Biochemist: How does a nanobody grip a helical surface where greasy side chains lie among polar and charged ones? That is the problem posed by this co-chaperone DjlA N-terminal domain-containing protein from Myxococcota.

The target sequence is: MHEQDKAILQSLVSVAWADGAFEQREREMLEALIESFGASEEDAVEIRTYADKERTLEDIPLTELSADDRRLLIQHAVVLSWVDGVQHEKEIQFLERLREQLNIPEDEAKSLIEVANHRAKNLLKLLEEEAAKE

The starting nanobody is: QVQLVESGGGLVQPGGSLRLSCVDSRSVSPLIDRNWYRQAPGKERELVAALLLFNITNYADSVKGRFTISRDNAKNTVYLQMRDLKPEDTAVYYCNLEGYNLEDEPPWGQGTQVTVSS

Structural biologist: It has to cover the nonpolar patches without leaving buried polar groups unpaired. All structures and binding effects discussed here are computed predictions, not measurements. Numbering runs sequentially along each chain, not by an antibody scheme.

Biochemist: Each trial is compared with the best design so far, the parent sequence. What does E103D do in the binder's CDR3?

Structural biologist: Predicted affinity is about the same, so the parent stays. Neither acid makes a lasting target contact.

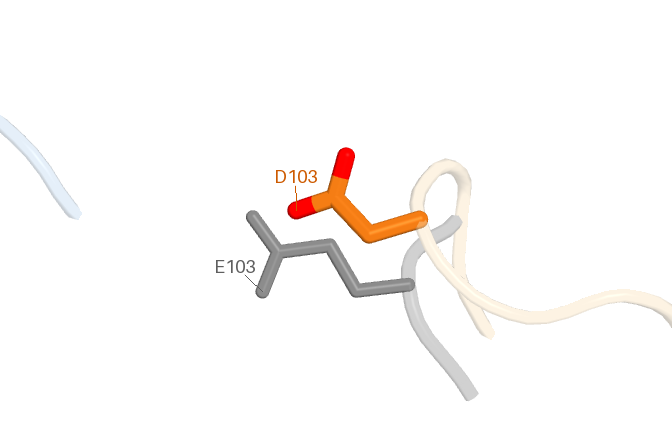
E103D, with the old binder overlaid on the new pose, the old side chain gray and the new orange; target residues, blue in other close-ups, are too distant to draw. Each close-up shows one of several predicted models, with close polar atoms joined by dashes; some don't hold up in repeat predictions, and the text doesn't count them.

Biochemist: And L53I, in CDR2?

Structural biologist: The calculation has no real preference, and leucine stays. It rests against target H76, V79 and L123, whereas isoleucine meets L33 and H76, apparently an even trade.

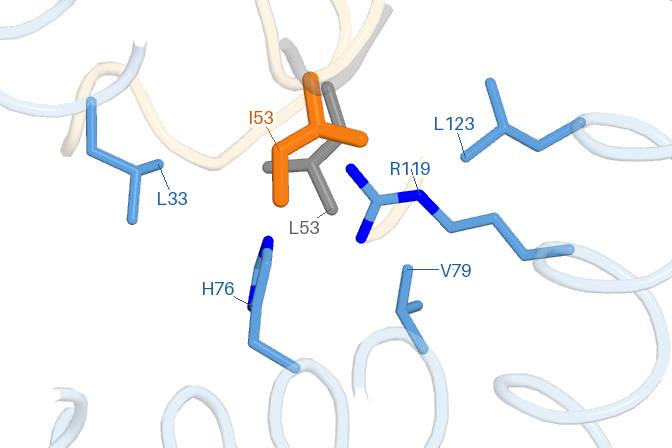
L53I with target L33, H76, V79, R119 and L123.

Biochemist: What about I32Y, in CDR1?

Structural biologist: The modelled interaction is essentially unchanged. Both residues lie against target L72, so the ring finds no new partner and is not kept.

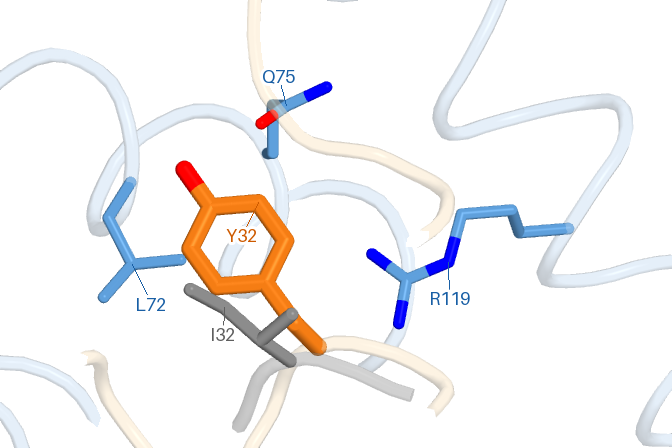
I32Y with target L72, Q75 and R119.

Biochemist: Next door, L31F?

Structural biologist: That is a poorer predicted binder. Binder L31 nestles against target L12, F37 and H76, while its backbone hydrogen-bonds to H76 and R119. The variant cannot be placed reliably; perhaps the ring is too bulky.

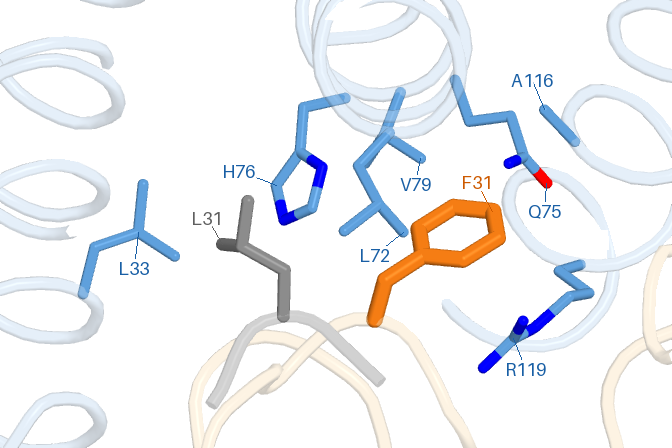
L31F with target residues including L33, L72, H76 and R119.

Biochemist: How does F54I fare in CDR2?

Structural biologist: Predicted affinity is lower. Phenylalanine covers target M29, A32 and L33, and with isoleucine the binding arrangement becomes uncertain. A smaller, branched side chain may not span that nonpolar patch.

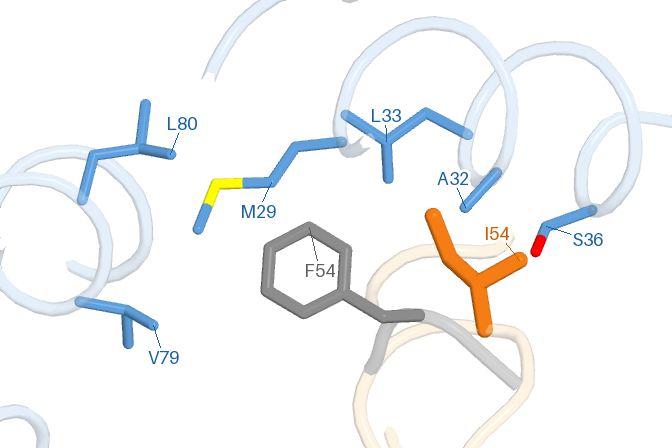
F54I overlaid on the earlier design's pose, with target residues including M29, A32 and L33.

Biochemist: And L53T?

Structural biologist: It is strongly favored by the calculation and gives the new parent sequence. Threonine gives up target V79, retains H76 and L123, and hydrogen-bonds to H76. Binder F54 now reaches target H76 and V79, while binder L31 gains target L72 but loses its backbone bond to H76. The small hydroxyl-bearing residue plausibly satisfies the histidine while making room for the neighboring ring.

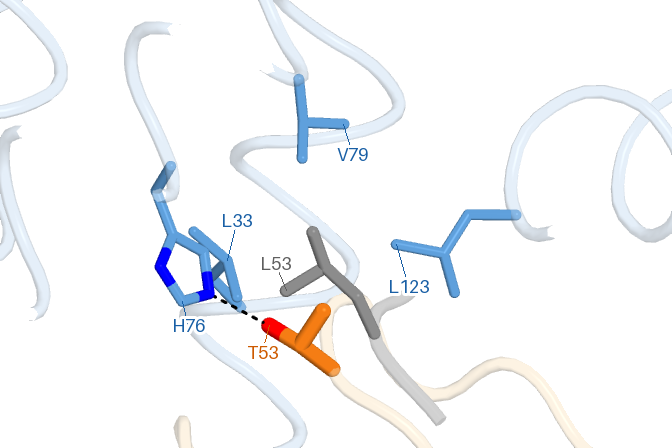
L53T with target L33, H76, V79 and L123.

Biochemist: What does N101D do in CDR3?

Structural biologist: Predicted affinity holds level, and the parent stands. Asparagine only grazes target R71, S111 and V115, and aspartate finds no steady partner.

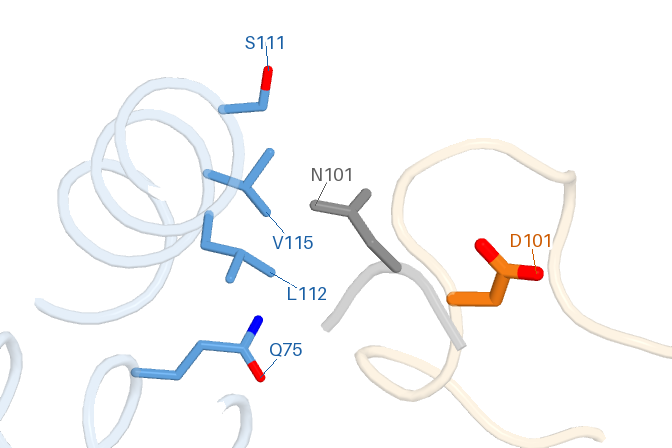
N101D with target Q75, S111, L112 and V115.

Biochemist: What about L31V?

Structural biologist: The modelled interaction gets weaker. Valine keeps target F37 and H76 but loses L72, probably because it is shorter. Binder L102 picks up target S111, evidently without making up the difference.

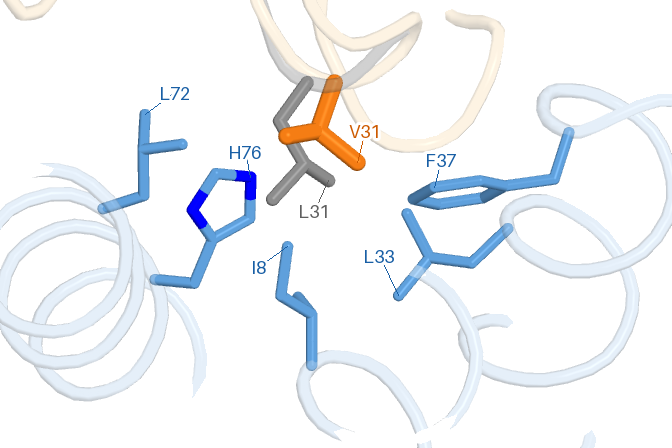
L31V with target I8, L33, F37, L72 and H76.

Biochemist: Suppose CDR3 takes G99F, N101D, L102P and E103D together?

Structural biologist: The result is a better predicted binder and becomes the parent. The old residues touched the target faintly at most. Now binder D101 and D103 form salt bridges with target R71, with D101 also against target L112, and binder P102 meets target S111. Binder F99 and Y100 make backbone hydrogen bonds to target Q75, and the tyrosine gains target V115. In the framework, binder N73 bonds to the backbone of target F37.

Replacing glycine and adding proline may stiffen the loop so that its acids face the arginine. Neither aspartate change helped alone earlier, and no single change can take the credit.

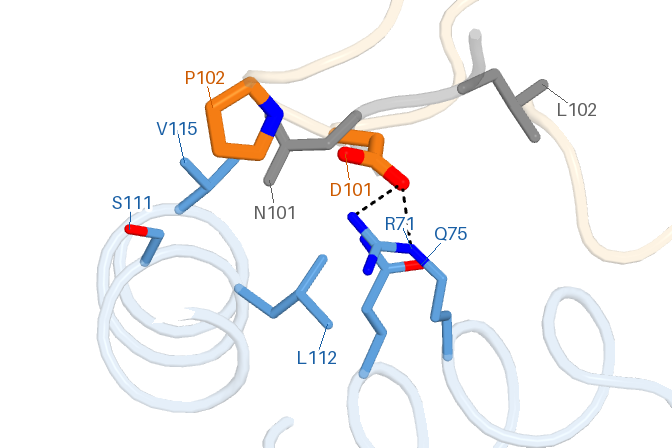
N101D and L102P with target R71, Q75, S111, L112 and V115.

Biochemist: Within that loop, Y100N?

Structural biologist: The calculation rates it about equal, so tyrosine stays. Asparagine loses target V115 but preserves the backbone bond to Q75 and the contact with R119, suggesting that the ring is dispensable.

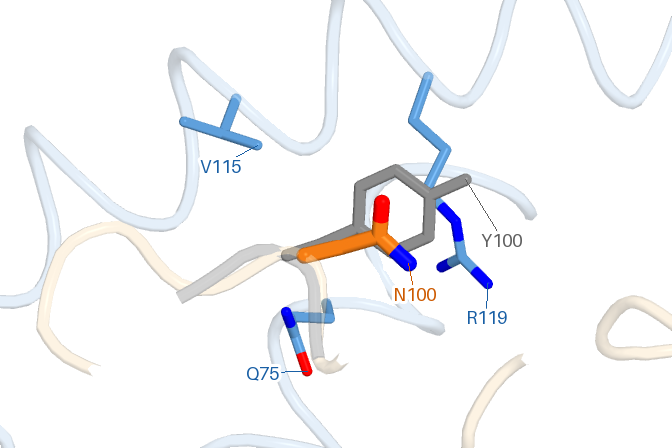
Y100N with target Q75, V115 and R119.

Biochemist: Back in CDR2, what about T53D?

Structural biologist: Predicted affinity is far lower. Aspartate still touches and hydrogen-bonds to target H76, and even adds a salt bridge to R119, though binder F54 loses its contact with the histidine. Those contacts hardly explain so large a drop. Stripping water from a carboxylate may cost more than the salt bridge repays.

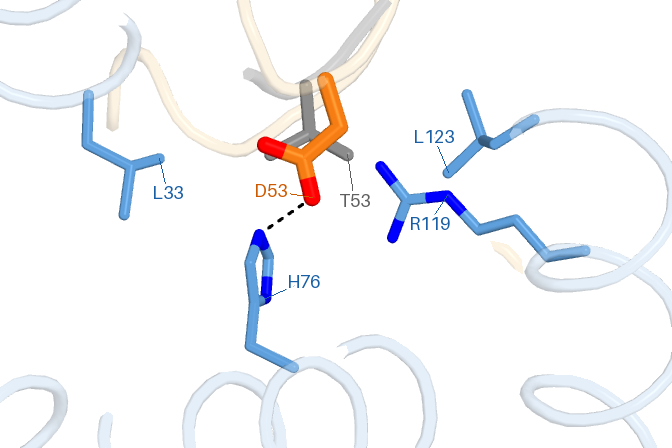
T53D with target L33, H76, R119 and L123.

Biochemist: And D104V, in CDR3?

Structural biologist: The modelled interaction gets stronger, and the change is carried forward. Neither residue steadily touches the target, although binder N55 now settles against target S36. The contacts leave the cause unclear.

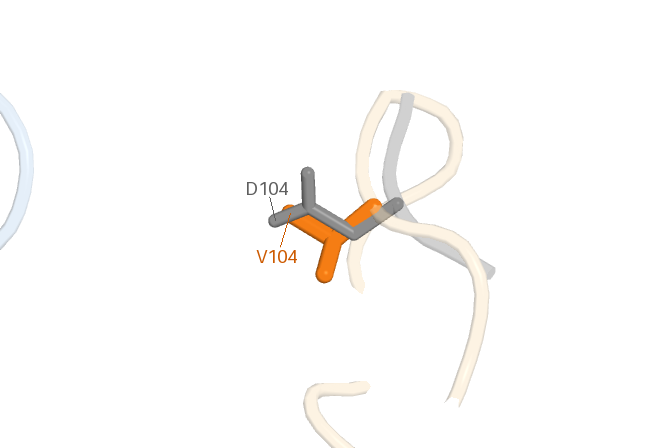
D104V, with no target residue near enough to draw.

Biochemist: What happens with F54S?

Structural biologist: It is heavily disfavored by the calculation. The parent's ring lies across target M29, L33, H76 and V79, and with serine no dependable complex emerges. Together with the isoleucine result, this suggests that the patch needs a broad nonpolar surface.

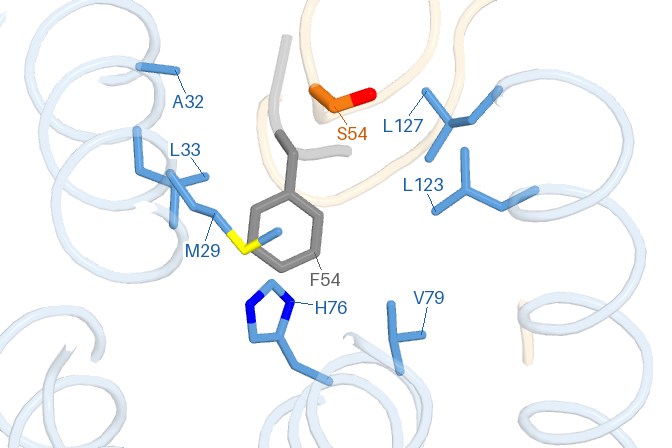
F54S with target residues including M29, L33, H76 and V79.

Biochemist: How about L31I?

Structural biologist: That makes a much poorer predicted binder. Leucine fits among target L33, F37, L72 and H76, while the isoleucine variant has no trustworthy placement. The two are isomers, so shape probably matters: like valine, isoleucine branches next to the backbone.

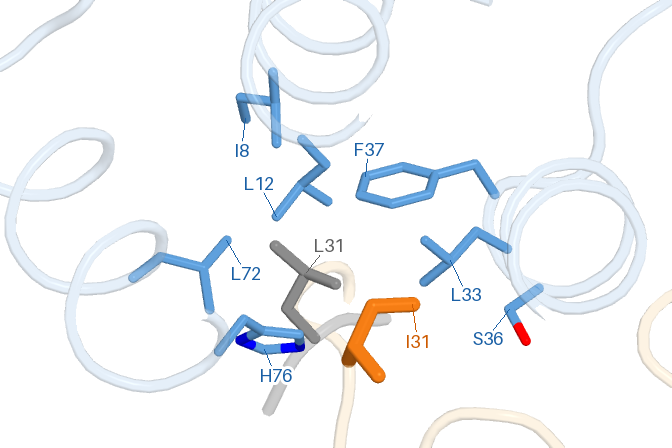
L31I with target residues including L33, F37, L72 and H76.

Biochemist: And Y100E?

Structural biologist: Predicted affinity is sharply lower. Glutamate loses the backbone bond to target Q75 and the contacts with V115 and R119. Binder F99, D101 and N55 also let go of target Q75, L112 and S36, respectively. Since asparagine is tolerated, the added charge seems a likelier cause than the missing ring.

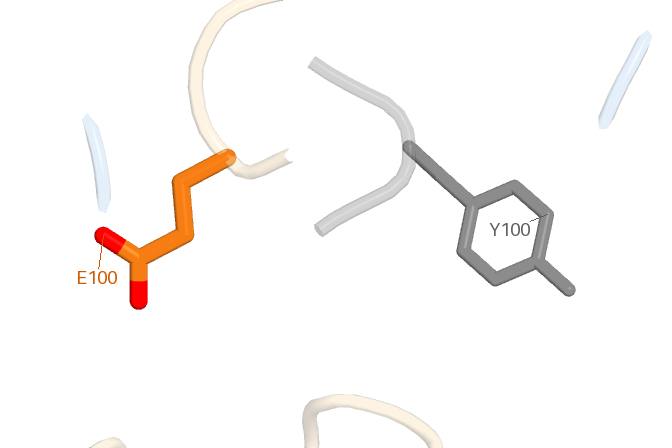
Y100E, with the old binder overlaid on the new pose and no target residue within drawing range.

Biochemist: What does D101F do?

Structural biologist: The modelled interaction is about as strong as before, so aspartate stays. Phenylalanine gives up the salt bridge but spreads over target D68, R71, L72, Q75 and L112. Binder P102 trades target V115 for L112, and binder D103 no longer sits near the like-charged target E108. Broader packing may offset the lost ion pair.

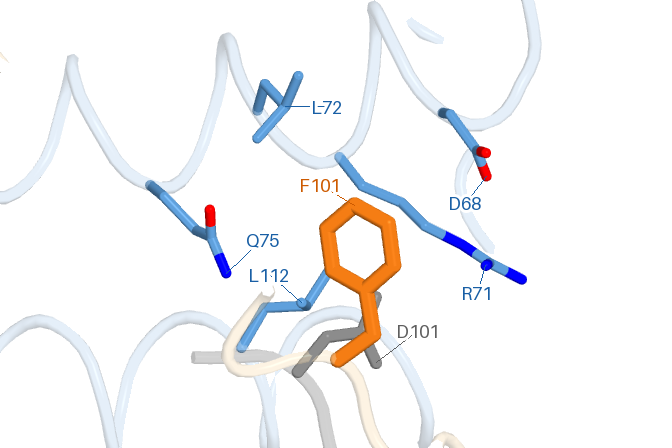
D101F with target D68, R71, L72, Q75 and L112.

Biochemist: Which design comes out best overall?

Structural biologist: The one carrying L53T, G99F, N101D, L102P, E103D and D104V. It is a far better predicted binder than the start, with a confidently modelled interface.

Its sequence is: QVQLVESGGGLVQPGGSLRLSCVDSRSVSPLIDRNWYRQAPGKERELVAALLTFNITNYADSVKGRFTISRDNAKNTVYLQMRDLKPEDTAVYYCNLEFYDPDVEPPWGQGTQVTVSS

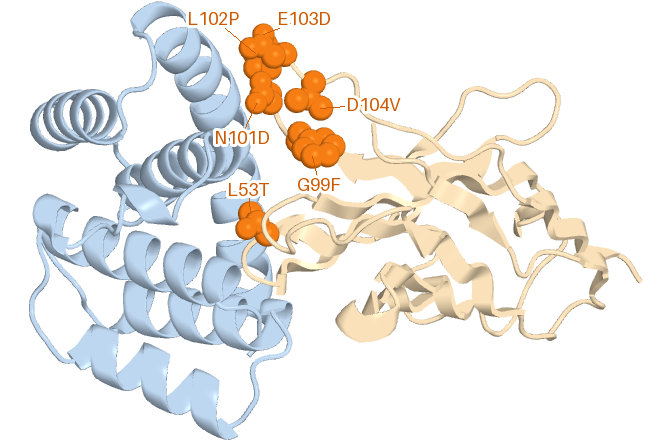
The whole final complex, with the target pale blue, the binder pale orange and side chains that differ from the start as orange spheres.

Biochemist: So what does this target want from a binder?

Structural biologist: The predictions favor a closely fitted core around target H76. That means leucine at binder position 31 against target L33, F37 and L72, phenylalanine at binder 54 over target M29, L33 and V79, and a small, neutral threonine at binder 53 hydrogen-bonding to the histidine. Around it, binder D33 pairs with target R119, and binder L52 and I56 cover target L123, though no trial tests those positions.

In CDR3, they favor the combined changes that offer backbone hydrogen bonds to target Q75 and acids to target R71, plus valine over aspartate at binder 104. Binder 100 tolerates asparagine, and 101 accepts an aromatic ring in place of its acid. They disfavor phenylalanine or beta-branched residues at binder 31, smaller side chains at 54, and negative charge at 53 or 100, even with a target arginine nearby.